# Reading an Antibody Interface on an SCP2 Domain: Worked Problems

The target is an SCP2 domain-containing protein from the Terrabacteria group; the SCP2 fold is best known for binding lipids. The sequence used here may be one domain of a longer protein.

Target sequence: MSKLNEKTVKEIWEEVEIVLNANPVPFQDMNIVYQFELSGDDGGTYQLAFSGGSAKVLYEAVEEPQCTLKMKVSDFRKFLQGSINSTTAFMMGKLKIEGSIGQALKLDKLLGQYEL

The binder is an antibody Fv, a heavy-chain variable domain paired with a light-chain one. Residues are numbered sequentially along each chain as shown, not by an antibody scheme.

Starting design: VH: QVQLVQSGAEVKKPGSSVKVSCKASGGSLKDLVLSWVRQAPGQGLEWMGWILPVDGDTNYAQKFQGRVIITADESSNTAYMELNSLKSEDTAVYYCAKKGYDSGGKEYPGQGYGLDIWGQGTMVTVSS VL: DIVLTQTPLSLPVSLGDQASISCRSSQSLVNDDGDNLLHWYLQKPGQSPKLLIYKASNRASGVPDRFSGSGSGTDFTLKISRVEAEDLGVYFCSQDFDYKALTFGAGTKLELK

Every structure and every binding outcome in this document is a computed inference; none has been observed in an experiment.

The site has two characters. One part is greasy: target Phe90, Met91, Met92 and Ile101, with Thr87 and Thr88 beside them. The other is charged: target Lys70, Lys72, Lys94 and Lys96, with Glu98 among them. In the starting design, heavy-chain Val33, Trp50 and Leu52 and light-chain Tyr99 address the greasy part. Heavy-chain Glu107 and light-chain Asp32 and Asp33 form salt bridges with lysines. Heavy-chain Tyr108 touches target Phe90 and Ile101, and its backbone hydrogen-bonds to the backbone of target Ile97.

Each problem applies its mutations to the working design, meaning the best one so far.

## 1. Heavy-chain proline 109 to serine

What happens when this CDR-H3 residue of the starting design is changed?

Prediction: the mutant is predicted to bind more tightly, and it becomes the working design. Pro109 only grazes target Phe90; Ser109 makes similarly light contact with target Phe90, Gly93 and Lys96. The larger changes are nearby. The backbone of heavy-chain Gly110 now hydrogen-bonds to that of target Phe90, Leu52 reaches Phe90, and the hydrogen bond to target Thr87 passes from heavy-chain Asp57 to Asp55. One likely reason is that serine lacks proline's rigid ring, leaving the loop freer to settle.

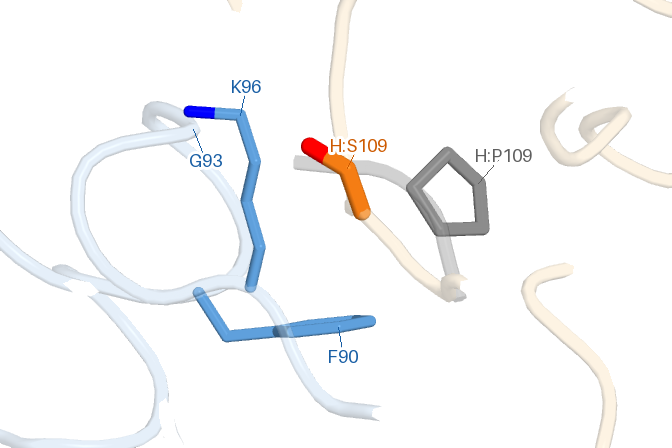
Close-up of heavy-chain proline 109 to serine, with the old side chain in gray, the new one in orange, and target Phe90, Gly93 and Lys96 in blue. Only one of the repeated predictions is pictured each time, with dashes for its possible hydrogen bonds; a bond that most other predictions lack is treated as absent in the text.

## 2. Heavy-chain valine 54 to alanine, glycine 110 to proline, glutamine 111 to serine

How does the working design respond to one mutation in CDR-H2 and two in CDR-H3?

Prediction: no real difference is expected in binding strength, so the working design stands. Ala54 keeps the faint contacts of Val54 with target Ile101, Gly102 and Leu105. Pro110 gives up the backbone hydrogen bond to target Phe90 but lies against Phe90 and Met91. Ser111 loses most of the contact Gln111 had with target Met92, as expected of a shorter side chain. Gains and losses may cancel, though the three effects cannot be separated.

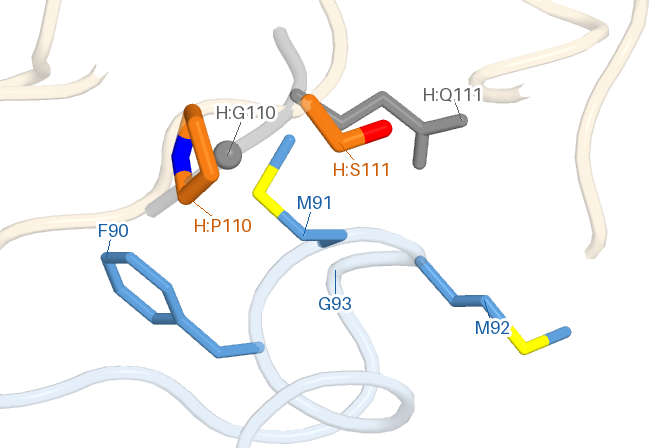
Close-up of heavy-chain glutamine 111 to serine and glycine 110 to proline, with target Phe90, Met91, Met92 and Gly93.

## 3. Heavy-chain glutamate 107 to tryptophan, tyrosine 108 to phenylalanine

Can two neighboring CDR-H3 residues both become purely aromatic?

Prediction: by the model, this mutant is about as likely to bind as the working design, which is kept. Glu107 has a salt bridge with target Lys70 and also sits near target Glu98, a like charge. Trp107 gives up the salt bridge and spreads over target Glu37, Thr68, Lys70, Lys96, Ile97 and Glu98. Phe108 keeps every contact of Tyr108. Broad contact by the large tryptophan may make up for the lost charge pairing.

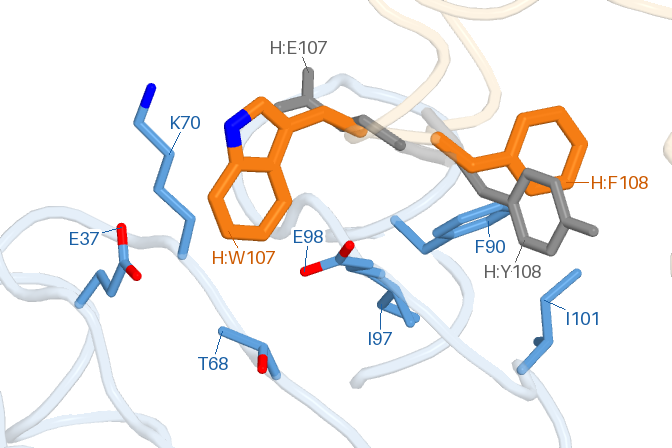
Close-up of heavy-chain glutamate 107 to tryptophan and tyrosine 108 to phenylalanine, with target Glu37, Thr68, Lys70, Phe90, Ile97, Glu98 and Ile101.

## 4. Heavy-chain tyrosine 108 to arginine, light-chain aspartate 33 to arginine

What do two new positive charges do, one in CDR-H3 and one in CDR-L1?

Prediction: the score barely separates this mutant from the working design, which remains in place. Heavy-chain Arg108 retains the contacts of Tyr108 and adds a side-chain hydrogen bond to the backbone of target Gly99. Light-chain Asp33 had a salt bridge with target Lys96; Arg33, carrying the same charge as lysine, instead hydrogen-bonds to the backbone of target Lys94. Heavy-chain Glu107 now pairs with Lys96, which may offset the loss.

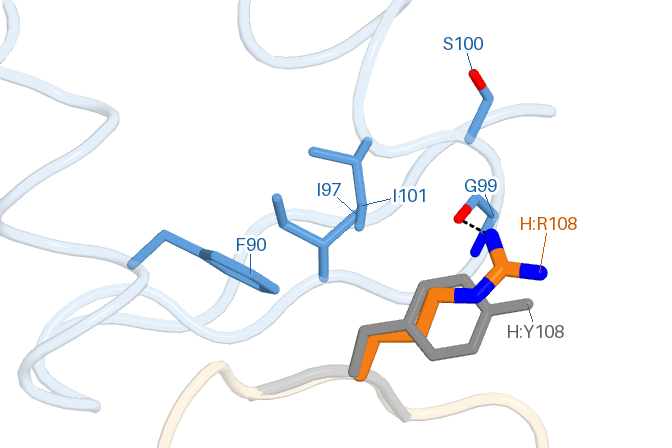
Close-up of heavy-chain tyrosine 108 to arginine, with target Phe90, Ile97, Gly99, Ser100 and Ile101.

## 5. Heavy-chain glycine 110 to leucine

What follows when this CDR-H3 glycine, alone, gains a greasy side chain?

Prediction: the mutant is expected to be a far weaker binder, and the working design is unchanged. Gly110 offers a backbone hydrogen bond to target Phe90. Leu110 loses it while gaining contact with target Phe90 and Met91. The lost bond cannot be the whole story, because proline here, in company, lost it too without a predicted penalty. Leucine's extra bulk is a possible cause, but the contacts do not prove it.

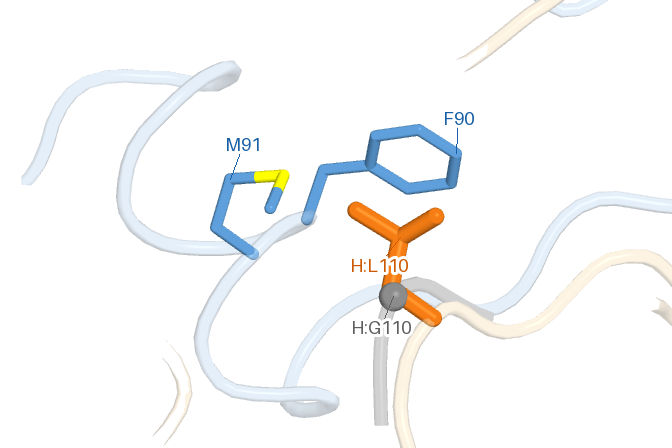
Close-up of heavy-chain glycine 110 to leucine, with target Phe90 and Met91.

## 6. Heavy-chain aspartate 57 to alanine, tyrosine 108 to phenylalanine

Does trimming polar groups from CDR-H2 and CDR-H3 alter binding?

Prediction: this double mutant is superior by the computed score and becomes the working design. Asp57 was touching target Thr87 without a hydrogen bond, and Ala57 merely skims it. Phe108 holds on to target Phe90, Ile101 and the backbone bond to Ile97, so the tyrosine hydroxyl appears dispensable. Heavy-chain Leu52 also regains contact with target Ile101. Which mutation brings the gain is not resolved.

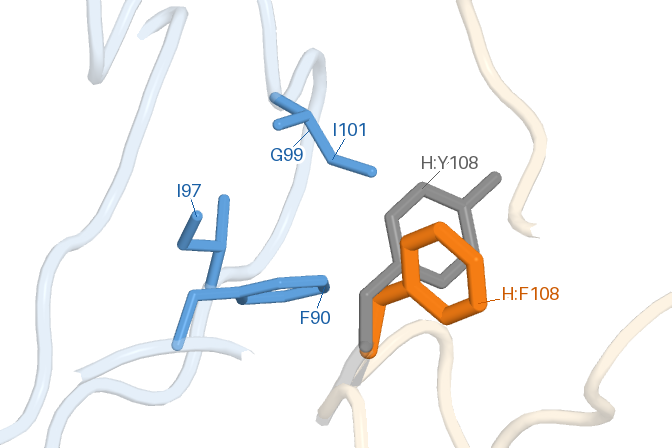
Close-up of heavy-chain tyrosine 108 to phenylalanine, with target Phe90, Ile97, Gly99 and Ile101.

## 7. Heavy-chain tryptophan 50 to leucine, serine 109 to isoleucine, light-chain aspartate 32 to tyrosine

What is the effect of bringing new hydrophobic or aromatic side chains to CDR-H2, CDR-H3 and CDR-L1 together?

Prediction: the model makes this mutant much less likely to bind, so the working design is retained. Yet contacts are not scarce. Heavy-chain Leu50 still meets target Met91, Ile109 rests on target Lys96, and light-chain Tyr32 touches target Lys72 and hydrogen-bonds to target Asp75. Heavy-chain Leu52 does lose target Ile101. Leucine offers less surface than tryptophan, which may matter, but the contacts leave the size of the drop unexplained.

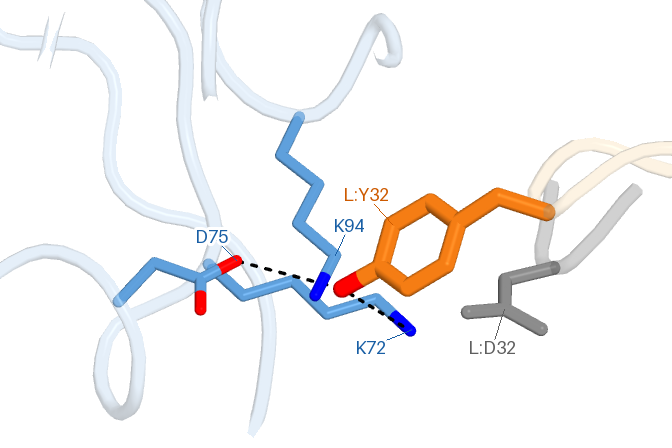
Close-up of light-chain aspartate 32 to tyrosine, with target Lys72, Asp75 and Lys94.

## 8. Heavy-chain leucine 52 to aspartate, serine 109 to leucine, light-chain tyrosine 99 to leucine

How does the interface take a charge in CDR-H2 along with leucines in CDR-H3 and CDR-L3?

Prediction: a much weaker binder is expected, and the working design carries on. Before the change, heavy-chain Leu52 contacts target Thr87 and Ile101, Ser109 makes only light contacts, and light-chain Tyr99 covers target Met91 and Met92. Afterward the model offers no trustworthy placement, so there are no new contacts to interpret. A charged aspartate is a poor match for greasy Ile101, a plausible contributor among three.

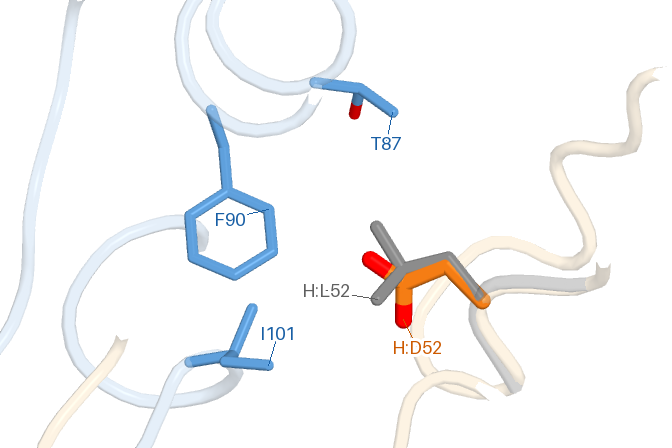
Close-up of heavy-chain leucine 52 to aspartate, with the variant laid onto the earlier design's pose, and target Thr87, Phe90 and Ile101.

## 9. Heavy-chain leucine 29 to isoleucine, light-chain valine 30 to leucine

Do like-for-like hydrophobic swaps in CDR-H1 and CDR-L1 matter?

Prediction: binding is predicted to stay essentially level, and the working design is not replaced. Neither residue has a lasting contact with the target, before or after. Both mutations exchange one greasy side chain for another of similar size, so a small effect is unsurprising.

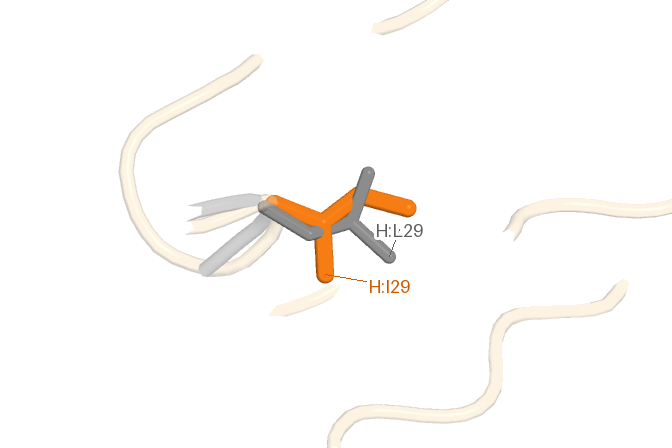
Close-up of heavy-chain leucine 29 to isoleucine, where no target residue is close enough to be drawn.

## 10. Heavy-chain aspartate 31 to glycine, glycine 110 to arginine, light-chain tyrosine 99 to alanine

What results from losing two side chains, in CDR-H1 and CDR-L3, and adding a long one in CDR-H3?

Prediction: the mutant is inferior by a wide margin in the computed score, leaving the working design as it was. Heavy-chain Gly31 drops the slight contacts of Asp31 with target Ser100 and Ile101. Arg110 lies on target Phe90 but loses the backbone hydrogen bond there. Light-chain Ala99 keeps only a trace of Tyr99's contact with target Met91 and Met92. A new salt bridge from light-chain Asp32 to target Lys72 does not rescue it. Loss of the aromatic ring probably contributes, though its share is unknown.

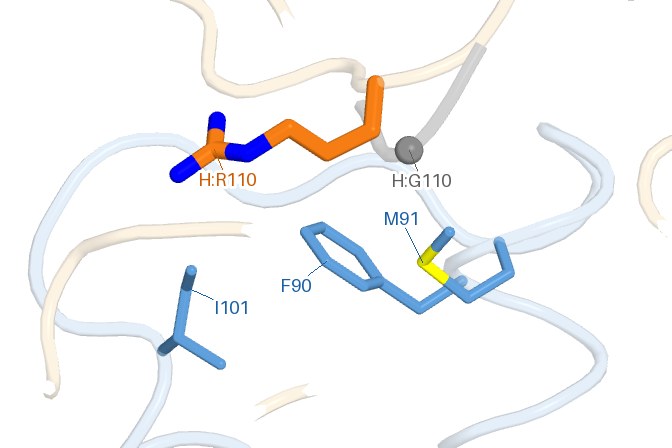
Close-up of heavy-chain glycine 110 to arginine, with target Phe90, Met91 and Ile101.

## 11. Heavy-chain leucine 29 to isoleucine, tyrosine 101 to threonine, glutamine 111 to arginine

What does this set, one mutation in CDR-H1 and two in CDR-H3, do to the working design?

Prediction: this mutant is more likely to bind, by the model, and all three mutations enter the working design. Residues 29 and 101 have no steady target contact in either version. Arg111 keeps Gln111's contact with target Met92 and adds a side-chain hydrogen bond to its backbone. Heavy-chain Lys99 also reaches target Met91. The new hydrogen bond is the clearest candidate for the gain, but the mutations were not tested apart.

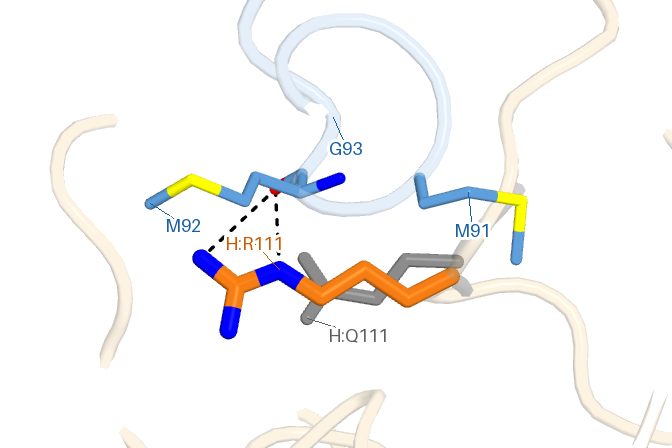
Close-up of heavy-chain glutamine 111 to arginine, with target Met91, Met92 and Gly93.

## 12. Heavy-chain aspartate 31 to glutamine, leucine 32 to histidine

How do two adjacent CDR-H1 mutations fare?

Prediction: tighter binding is predicted, and the pair joins the working design. Asp31 barely met target Ser100 and Ile101. Gln31, longer and uncharged, rests against Ile101 and forms side-chain hydrogen bonds to the backbone of target Gly99 and Ile101. His32 has the same faint contact with Ile101 as Leu32. The contacts therefore point toward residue 31, without proving its share.

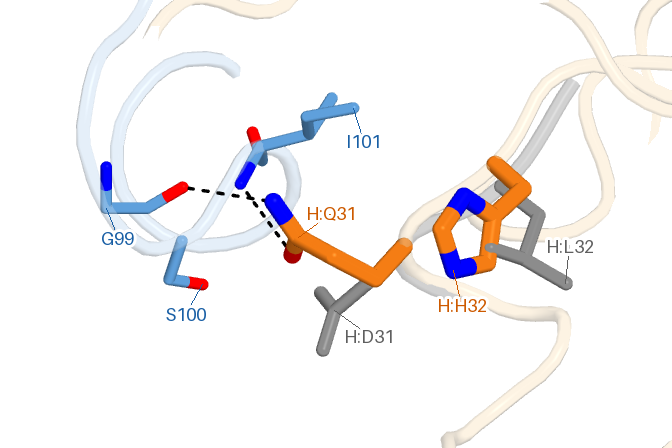
Close-up of heavy-chain aspartate 31 to glutamine and leucine 32 to histidine, with target Gly99, Ser100 and Ile101.

## 13. Heavy-chain glutamine 31 to asparagine, glycine 110 to tyrosine

What if residue 31 in CDR-H1 is shortened while residue 110 in CDR-H3 grows?

Prediction: the mutant is expected to bind far more weakly, so the working design persists. Asn31 still touches target Ile101 but loses both hydrogen bonds, perhaps because its side chain is shorter. Tyr110 contacts target Phe90 and Met91 in exchange for the backbone hydrogen bond to Phe90. The two effects are not separable.

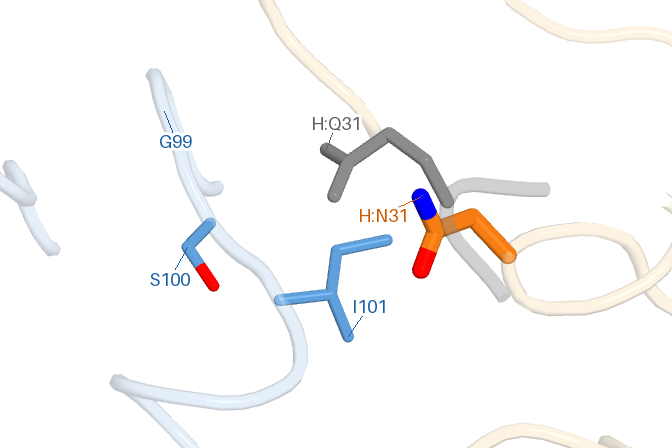
Close-up of heavy-chain glutamine 31 to asparagine, with target Gly99, Ser100 and Ile101.

## 14. Heavy-chain arginine 111 to phenylalanine, light-chain aspartate 32 to phenylalanine

Can aromatic side chains serve at these CDR-H3 and CDR-L1 positions?

Prediction: the pair is less likely to bind, by the model, and the working design holds. Heavy-chain Phe111 moves from target Met92 to Met91 and loses the hydrogen bond to the Met92 backbone, which its nonpolar side chain cannot make. Light-chain Phe32 gains contact with target Met92, Gly93 and Lys94, and its backbone hydrogen-bonds to target Lys72. More contact on the light chain does not bring a better prediction.

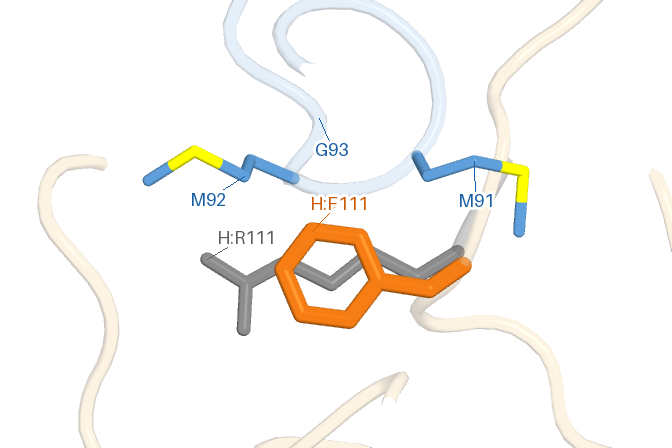
Close-up of heavy-chain arginine 111 to phenylalanine, with target Met91, Met92 and Gly93.

## 15. Heavy-chain phenylalanine 108 to tyrosine, light-chain aspartate 32 to glutamine

What happens when the CDR-H3 hydroxyl returns and a CDR-L1 charge is removed?

Prediction: computed binding is much the same, and the working design is left alone. Heavy-chain Tyr108 reproduces all of Phe108's contacts. Light-chain Asp32 only brushed target Lys72; Gln32 hydrogen-bonds to Lys72 through its backbone and to the backbone of target Met92 and Gly93 through its side chain. Why these added bonds bring no predicted gain is not evident from the contacts.

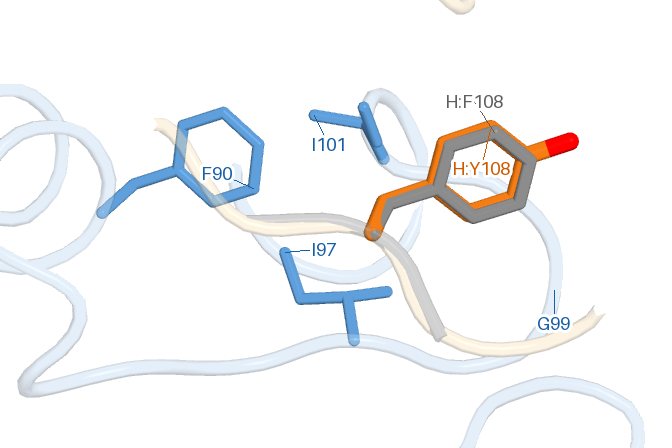
Close-up of heavy-chain phenylalanine 108 to tyrosine, with target Phe90, Ile97, Gly99 and Ile101.

## 16. Heavy-chain valine 33 to alanine, glutamate 107 to asparagine, arginine 111 to histidine

How does the working design tolerate a smaller CDR-H1 residue plus two CDR-H3 mutations that alter charge?

Prediction: this triple mutant is expected to be a much weaker binder, and the working design is kept. Ala33 still meets target Met91, with less side chain to do so. Asn107 replaces the salt bridge to target Lys70 with a hydrogen bond and no longer contacts Lys96. His111 hydrogen-bonds to the backbone of target Met91 rather than Met92. Loss of the negative charge near the lysines may contribute, but no single mutation can be blamed.

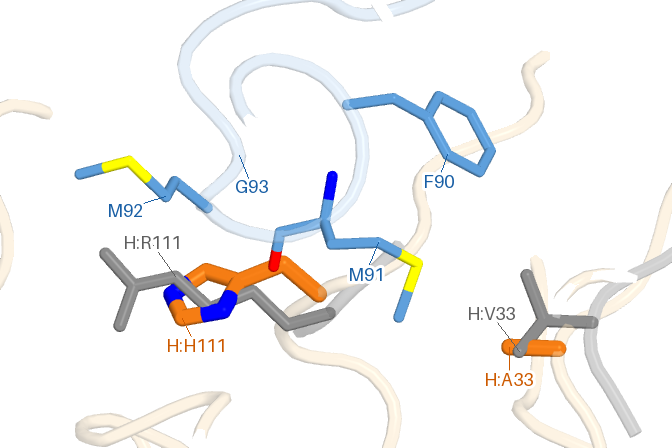
Close-up of heavy-chain arginine 111 to histidine and valine 33 to alanine, with target Phe90, Met91, Met92 and Gly93.

## The best design and what the target wants

The best design overall is the mutant from problem 12, predicted to bind far more tightly than the starting design. Its light chain is unchanged; its heavy chain carries Ile29, Gln31, His32, Ala57, Thr101, Phe108, Ser109 and Arg111.

Final design: VH: QVQLVQSGAEVKKPGSSVKVSCKASGGSIKQHVLSWVRQAPGQGLEWMGWILPVDGATNYAQKFQGRVIITADESSNTAYMELNSLKSEDTAVYYCAKKGTDSGGKEFSGRGYGLDIWGQGTMVTVSS VL: DIVLTQTPLSLPVSLGDQASISCRSSQSLVNDDGDNLLHWYLQKPGQSPKLLIYKASNRASGVPDRFSGSGSGTDFTLKISRVEAEDLGVYFCSQDFDYKALTFGAGTKLELK

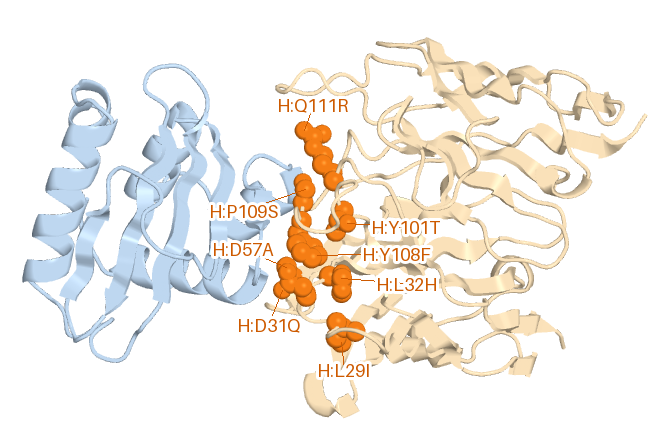
The whole final complex, with the target in pale blue, the binder in pale orange, and the side chains that differ from the start as orange spheres.

For the greasy patch around target Phe90, Met91, Met92 and Ile101, the predictions favor hydrophobic and aromatic side chains: heavy-chain Val33, Trp50, Leu52 and Phe108, and light-chain Tyr99. Replacing Val33, Trp50, Leu52 or Tyr99 always coincided with a large predicted loss, but always alongside other mutations. Residue 108 is more forgiving: tyrosine, phenylalanine and arginine all keep its main contacts.

At heavy-chain position 110, glycine is the safest choice. Leucine alone is predicted to be very harmful, and arginine and tyrosine appear only in poor combinations; proline passed without a predicted penalty in one. At position 109, small serine is favored over proline, while isoleucine and leucine appear only in mutants that fare badly.

Along the exposed backbone of the target, polar side chains with enough reach look useful. Gln31 and Arg111 on the heavy chain both make such hydrogen bonds in improved designs, although each arrived with other mutations.

Near the lysines, negative charge is a sensible match, as with heavy-chain Glu107 and light-chain Asp33. It is not shown to be essential, since tryptophan at 107 and arginine at 33 were each tolerated in a pair. Finally, extra contacts alone are a poor guide: light-chain residue 32 gained them as tyrosine, phenylalanine and glutamine, and none of those mutants was predicted to improve.